A phenylalanine, set between two lysines in a loop flanked by tryptophans, marked the site on the target, a bacterial peptidase M15B domain-containing protein. The binder was a nanobody, numbered here sequentially along its chain. All structures and binding outcomes described below were computational predictions, not measurements.

Target sequence: MAADLKPLVPEFRKKVEALIANCAKRGIEMRPNEALRDPWRQARLWRQSSAIQEIAVAVEKLQSEGAPYLAGILTAVGPQHGPHVTNSLPGFSWHQWGEACDCFWVVDGHAEWSTTKKINGQNGYQVYAAEAGQLGLDAGGLWSKFKDWPHVQFQTAASPRKLFSVAQIDAKMKERWGTTPPKD

Starting nanobody: DVQLVESGGGLVQPGGSLRLSCAASGRTFSDYSMGWFRQAPGKEREFVVAIQPDGSTLDAVSLEGRFTISRDNAKNTVYLQINSLRPEDTAVYYCASGAMFSSSGLIFYDGYGYWGQGTLVTVSS

Here is the predicted structure of the unmutated complex.
Amino acid sequence: MAADLKPLVPEFRKKVEALIANCAKRGIEMRPNEALRDPWRQARLWRQSSAIQEIAVAVEKLQSEGAPYLAGILTAVGPQHGPHVTNSLPGFSWHQWGEACDCFWVVDGHAEWSTTKKINGQNGYQVYAAEAGQLGLDAGGLWSKFKDWPHVQFQTAASPRKLFSVAQIDAKMKERWGTTPPKD
Amino acid sequence: DVQLVESGGGLVQPGGSLRLSCAASGRTFSDYSMGWFRQAPGKEREFVVAIQPDGSTLDAVSLEGRFTISRDNAKNTVYLQINSLRPEDTAVYYCASGAMFSSSGLIFYDGYGYWGQGTLVTVSS
């Protein structure tokens, strides 16, 4: 099931839709897996393998740096269980801003997870990253460290923290998301 | 079909080191991300470390770099080197393959993941 692109920033949505279409013209089916992600879901993902002490330190840091709204979210989601899948605190991922999207490669109706395997002479993630670059998007598959091949984002800045203070992020997230967690 | 078999677990003293192996069969895994997970008694399974096909790695921040993943594609085998072992590292360690490793939560359990049966590591003073 493909993720909904409608909540994305309009200019970014147009580029993501063009990206998917351009991949399809090359015989590569890319399907959205996640686009907009609320800060409560981000907090749950961040907390999945964090100890209580680590959580307390992060909450204190957010409060002291001017992010009581986001600190409140991190506290409110409570303990989580599962793998550690992100280092981004709530509000600090472009996914909360509608400026990031993850897509996966589909081959014969099934997800393909290889970033090096070639099918018909091409790897879908490599095509996807190159096509994203042609559209002026920043592609996670082209990053130098641990690559995030499904990820594309509107901004070249690695995270909102590069462009905004912690307090500005807190205010913008409160304005966008309010106090009621979204339903699933 | 695909099988992952871990080995190398056992009883070790705190401060010691251990190397776990994960032999894969049924397909070549050089094109896929591989990872190590662990489950301590009474706790949920947690991520330890992952390696992408290009050799890039991601580890859990709370483990302070004590866990190192490597792979030998010729042997279709993935390794976990565990250093400076602590009693808190006592767990069943699982090798896994499947979903894309990403900060967006696609590292495993994407419906098509493969897991081994696990190998027990006990750290006892």
């Amino acid at each position: 099931m493909a993720a909904d692109l409608k909540p994305l920033v309009p200019e970014f949505r147009k580029k993501v839709e063009a990206l998917i279409a351009n991949c399809a013209k090359r015989g590569i089916e890319m399907r959205p897996n996640e686009a907009l992600r609320d800060p409560w879901r981000q907090a749950r993902l961040w907390r999945q393998s964090s100890a209580i002490q680590e959580i307390a330190v992060a909450v204190e840091k957010l409060q002291s740096e001017g992010a009581p709204y986001l600190a409140g979210i991190l506290t409110a989601v409570g303990p989580q269980h599962g793998p550690h899948v992100t280092n981004s605190l709530p509000g600090f991922s472009w996914h909360q801003w509608g400026e990031a999207c993850d897509c996966f490669w589909v081959v014969d109706g099934h997800a393909e997870w290889s970033t090096t395997k070639k099918i018909n002479g091409q790897n879908g993630y490599q095509v996807y990253a190159a096509e994203a670059g042609q559209l002026g998007l920043d592609a996670g598959g082209l990053w130098s460290k641990f690559k995030d091949w499904p990820h594309v984002q509107f901004q070249t800045a690695a995270s909102p923290r590069k462009l905004f203070s912690v307090a500005q992020i807190d205010a913008k997230m409160k304005e966008r998301w309010g106090t009621t967690p979204p339903k699933d | 079909d695909v099988q992952l078999v871990e080995s190398g677990g056992g009883l070790v003293q705190p401060g010691g080191s251990l190397r776990l192996s994960c032999a894969a069969s049924g397909r070549t895994f050089s094109d896929y991300s591989m990872g190590w997970f662990r489950q301590a008694p009474g706790k949920e399974r947690e991520f330890v470390v992952a390696i992408q096909p290009d050799g890039s790695t991601l580890d859990a921040v709370s483990l302070e770099g004590r866990f190192t993943i490597s792979r030998d594609n010729a042997k279709n085998t993935v390794y976990l080197q565990i250093n400076s072992l602590r009693p808190e590292d006592t767990a069943v360690y699982y090798c896994a393959s499947g979903a894309m490793f990403s900060s967006s939560g696609l590292i495993f359990y994407d419906g098509y993941g493969y897991w081994g049966q696990g190998t027990l590591v006990t750290v006892s003073s």

Initially, the binder's CDR1 lay along target residues E112 to K117, and CDR2 against target F146 and K147. In CDR3, M100 nestled among target W113, T115, Y125 and P150, while S103 and S104 made hydrogen bonds.

## L58F+S103P

Under L58F+S103P, interaction with the target was predicted to be strongly disfavoured. Binder L58 had rested against target F146, and S103 had hydrogen-bonded to target D148. Proline cannot donate such a bond, but the mutant could not be placed reliably, and neither mutation could be singled out.

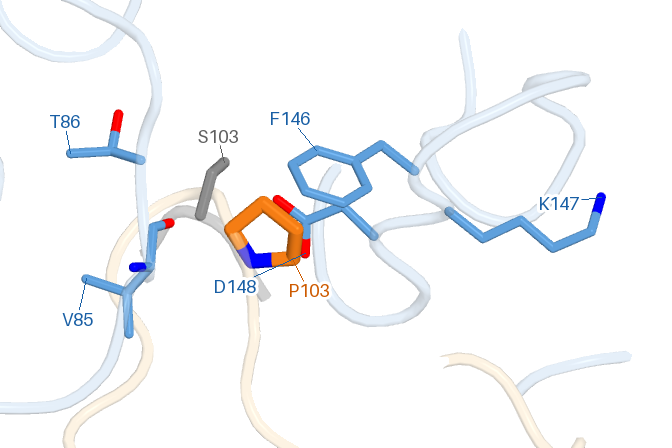
S103P near target V85, F146 and D148, with the old side chain gray, the new one orange and target residues blue. These views use one predicted model apiece and draw its polar contacts as dashes; only those that persist from model to model count as bonds in the text.

## L58Y+D110R

The interface after L58Y+D110R was modelled as far less stable, with no dependable binding mode. Binder D110 had lacked a steady partner, whereas L58 had met target F146. A larger ring may have fitted poorly there, although the charge reversal could also have mattered.

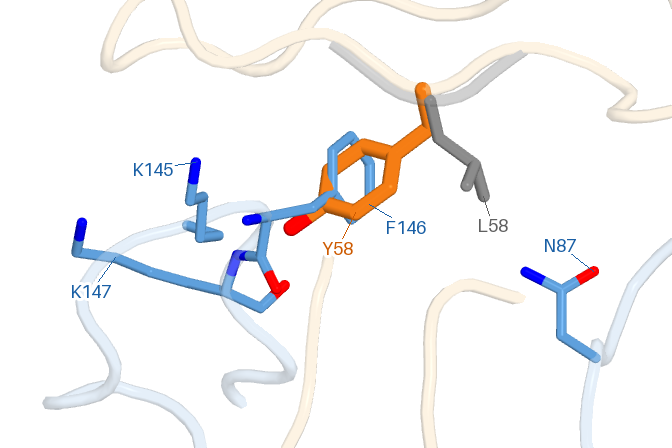
L58Y laid onto the earlier pose, near target K145, F146 and K147.

## Y32D+D110Y

With Y32D+D110Y in place, the binder was predicted to underperform the incumbent by a wide margin. Its Y32 had lain against target E112, W113 and S114, hydrogen-bonding to E112. No trustworthy structure emerged, but aspartate presumably sacrificed the ring's packing and brought negative charge near that glutamate.

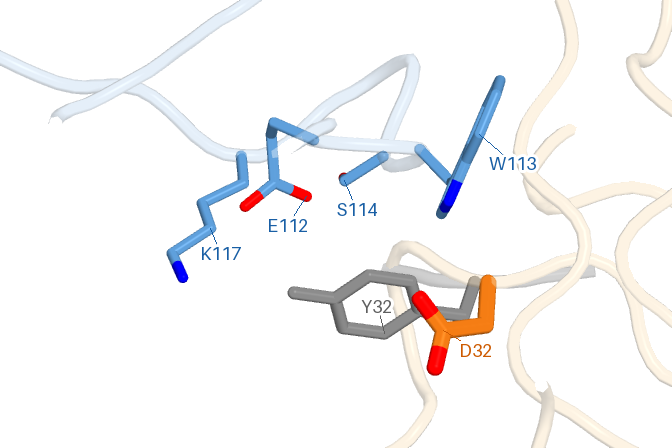
Y32D laid onto the earlier pose, near target E112, W113 and S114.

## S102A+G105A

The mutant S102A+G105A was classified as strongly reducing predicted affinity. Both original residues had grazed target V85, and binder S102 also target D102 and D148. Such faint contacts did not explain the loss of a reliable pose; altered CDR3 flexibility was one possibility.

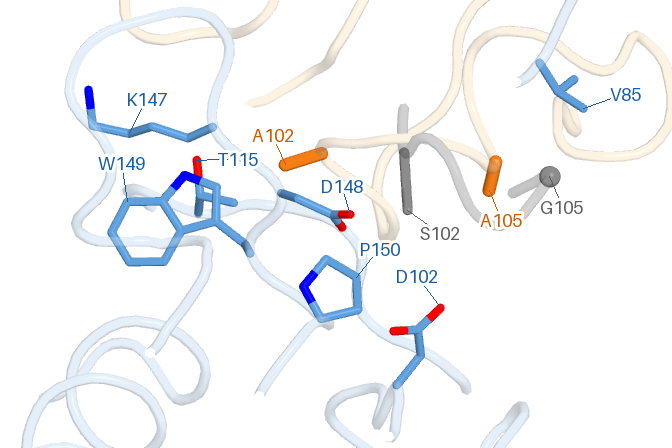
S102A+G105A laid onto the earlier pose, near target V85, D102 and D148.

## D31S+D110N

Under D31S+D110N, binding was predicted to be disfavoured. Binder D31 had bonded to target T116 and, through its backbone, S114, while leaning on K117. Removing a negative charge beside that lysine may have hurt, though the mutant's placement was uncertain and D110N was not tested alone.

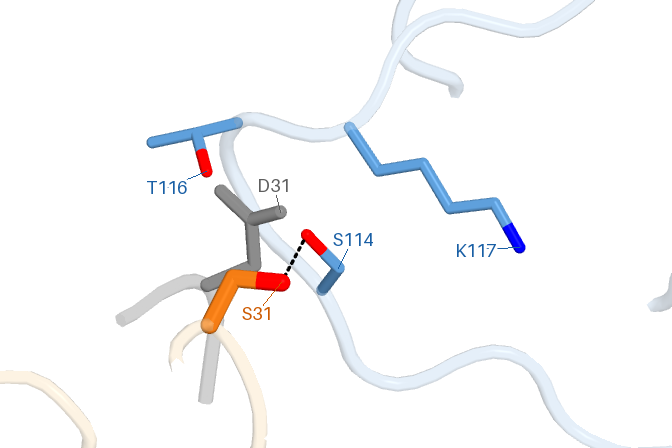
D31S beside target S114, T116 and K117.

## A99G+S104D

After A99G+S104D, the modelled interface was far more stable, and this mutant became the incumbent. Binder S104 had hydrogen-bonded to target R37 and D102; aspartate instead formed a salt bridge with R37 and a backbone hydrogen bond to T86. Binder position 99 only brushed target W113, before and after.

The pose shifted, bringing binder M100 and F108 against target F104, and binder S103 against target D148. Pairing a carboxylate with arginine was a likely source of the gain, although glycine may have helped the loop settle.

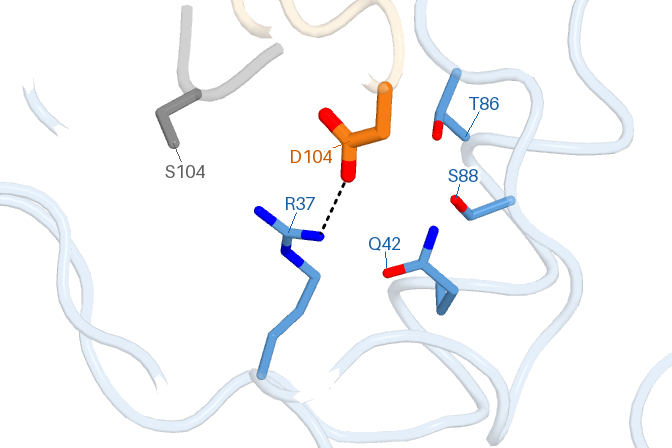
S104D near target R37 and T86, with the old binder laid onto the new pose.

## S33A+P53D

With S33A+P53D, the binder fell short of the incumbent in predicted binding. Its P53 had scarcely reached target T115, whereas aspartate hydrogen-bonded to S114, T115 and T116. Binder D54 also gained a bond to target W149, and L58 packing against F146. Binder position 33 had no steady partner either way, so the contacts left the decline unexplained.

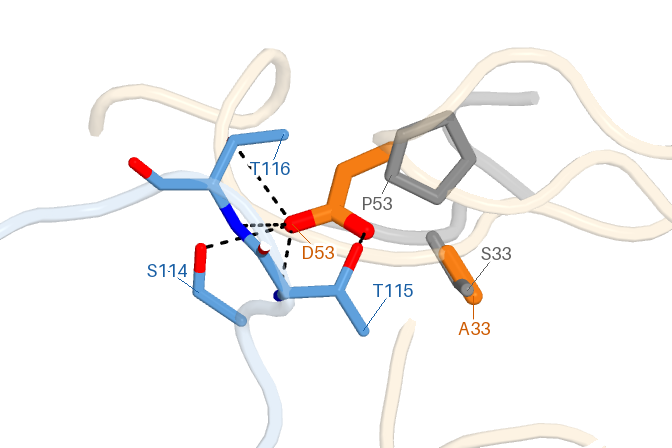
S33A+P53D with target S114, T115 and T116.

## P53D+D110R

The mutant P53D+D110R was computed to be affinity-reducing. Binder D53 again bonded to target T115 and T116, while position 110 exchanged a glancing contact with target W113 for a hydrogen bond to N33. These added bonds did not account for the result.

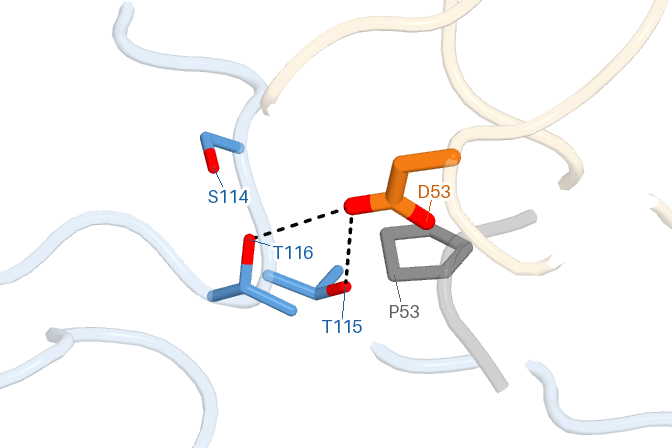
P53D beside target S114, T115 and T116.

## P53D+S103P

Under P53D+S103P, the predicted interaction was heavily disfavoured. Binder D53 bonded to target T115. Binder P103 lay against target W143, F146, K147 and D148 but lost serine's side-chain and backbone hydrogen bonds to D148. The salt bridge to target R37 and the packing on target F104 also vanished, suggesting that the rigid proline disturbed CDR3 more widely.

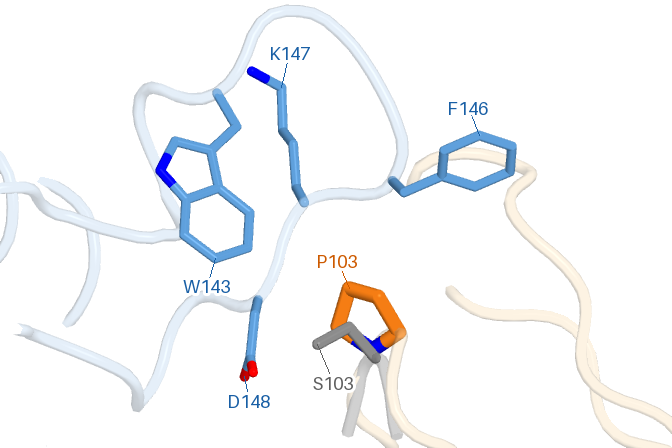
S103P among target W143, F146, K147 and D148.

## P53D+I107T

The interface after P53D+I107T was predicted to be more stable, and both mutations were carried forward. Binder D53 hydrogen-bonded to target S114 and T115, including the latter's backbone, while T107 gave up isoleucine's contact with target H84.

In the shifted pose, binder Q52 and L58 settled against target F146 and D54 bonded to target W149, as binder D31 lost its contacts. Since P53D had appeared in three less favourable mutants, any benefit apparently depended on the accompanying mutation.

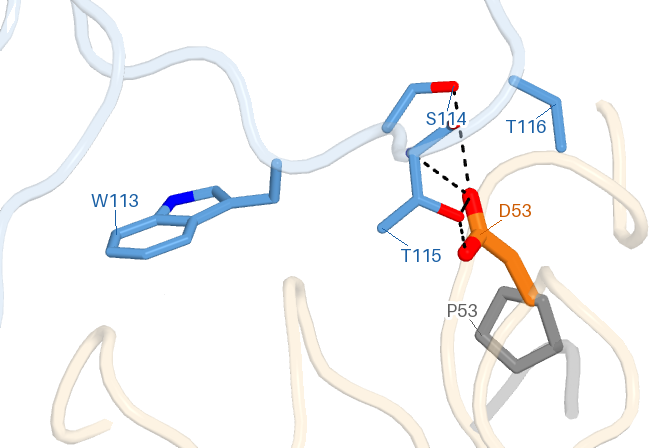
P53D alongside target W113, S114, T115 and T116.

## L58W+D104S

With L58W+D104S in place, the binder was expected to trail far behind the incumbent. Its W58 left target F146 and merely skimmed V85, while S104 traded the links to target R37 and T86 for a bond to D102. The pose moved, restoring CDR1 contacts but drawing binder Q52 and S56 off F146. Both added bulk and lost charge were plausible causes.

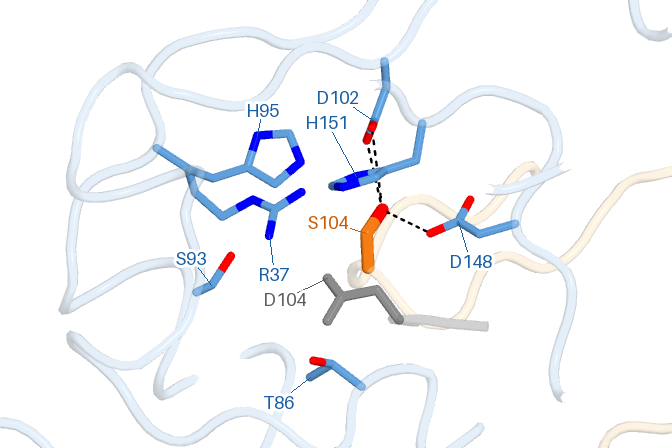
D104S with target R37, T86, H95 and D102.

## D53N+Y112V

The mutant D53N+Y112V was classified as enhancing predicted affinity and became the incumbent. Binder N53 kept a hydrogen bond and packing with target T115, and bonded to the backbone of W113 in place of S114 and the T115 backbone. An amide can donate to a backbone carbonyl, which may have suited this loop. Binder position 112 had no steady contact before or after, though an indirect contribution remained possible.

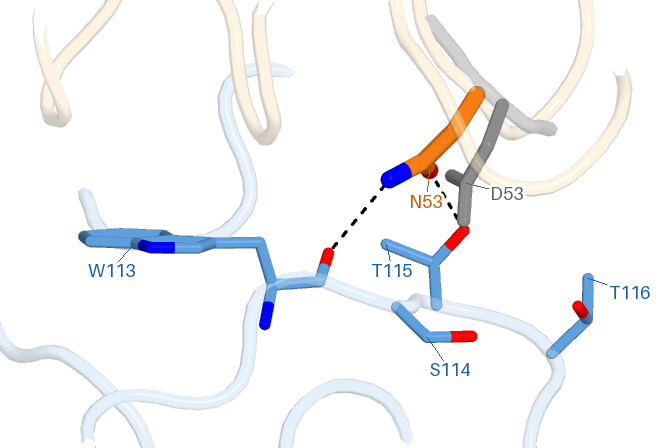
D53N beside target W113, S114 and T115.

## D104S+T107I

Under D104S+T107I, the computed interaction was strongly disfavoured. The binder adopted a different pose, in which S104 hydrogen-bonded to target E34, R37, R41 and D102, and I107 found no steady partner. Several neutral hydrogen bonds seemingly did not replace the aspartate.

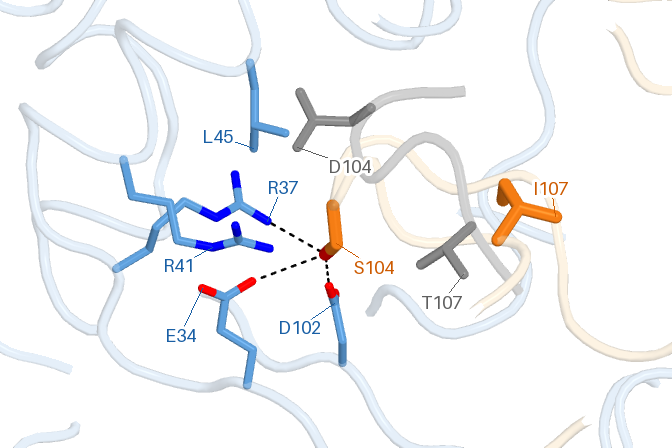
D104S+T107I near target E34, R37, R41 and D102, with the old binder laid onto the new pose.

## S103K+L106H

After S103K+L106H, the modelled interface was about as stable as before, and the incumbent was retained. Binder K103 lost serine's side-chain bond to target D148 but kept the backbone bond and added packing against W143. Binder H106 only grazed target V85 and N87, where leucine had rested on T86 and N87. The salt bridge from binder D104 to target R37 also disappeared, so that contact alone could not explain aspartate's apparent value.

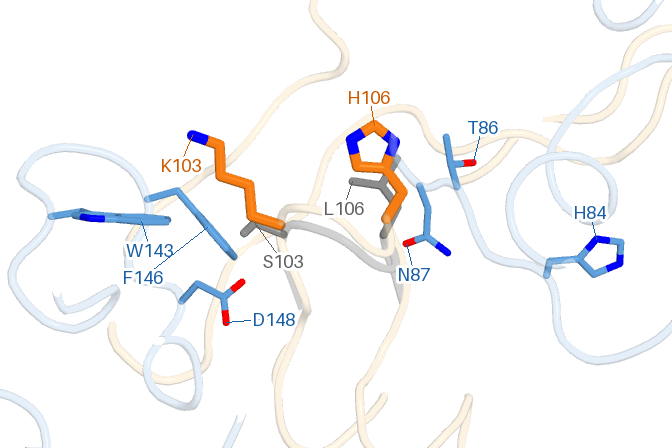
S103K+L106H with target T86, N87, W143, F146 and D148.

## D104S+D110S

With D104S+D110S, predicted binding fell far below the incumbent's. Binder S104 lost the salt bridge to target R37 and the bond to T86, leaving only marginal contacts, and S110 lost aspartate's packing against target W113. Either loss could have contributed.

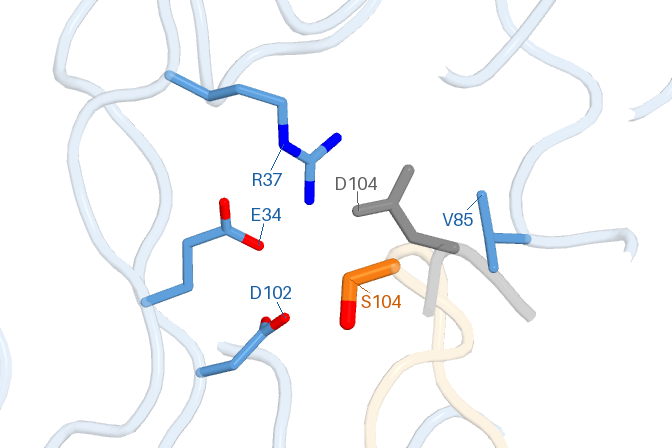
D104S near target E34, R37, V85 and D102, with the old binder laid onto the new pose.

## The resulting interface

The best design was the incumbent established by D53N+Y112V. It differed from the start by P53N+A99G+S104D+I107T+Y112V and was predicted to bind far better, through a confidently modelled interface.

Final nanobody: DVQLVESGGGLVQPGGSLRLSCAASGRTFSDYSMGWFRQAPGKEREFVVAIQNDGSTLDAVSLEGRFTISRDNAKNTVYLQINSLRPEDTAVYYCASGGMFSSDGLTFYDGVGYWGQGTLVTVSS

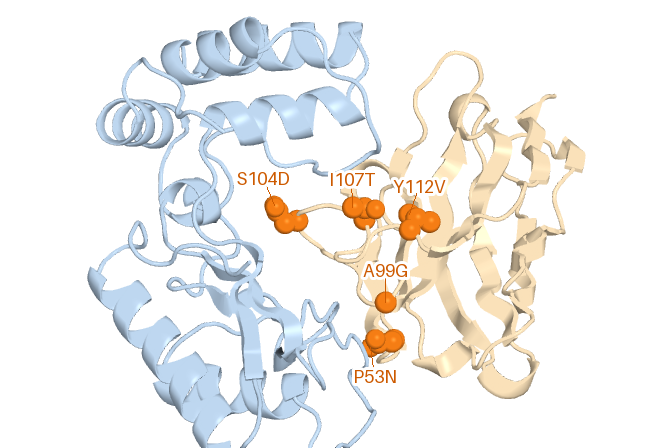
The whole final complex, with the target pale blue, the binder pale orange and side chains differing from the start as orange spheres.

The predictions favoured an interface carried by CDR2 and CDR3. Their clearest preference was for aspartate at binder position 104, facing target R37: every return to serine fared far worse, although always alongside another mutation. Position 103 accepted serine or lysine, both able to bond through the backbone to target D148, and position 53 appeared best served by asparagine beside target W113 and T115.

Hydrophobic packing came from binder L58 and F101 on target F146, and from binder M100 and Y109 on target W113 and P150; of these, only L58 was varied. With the caveat that all mutations were paired, the predictions argued against aromatic rings at binder position 58, proline at 103 and serine at 104, and against treating extra hydrogen bonds as sufficient evidence of improvement.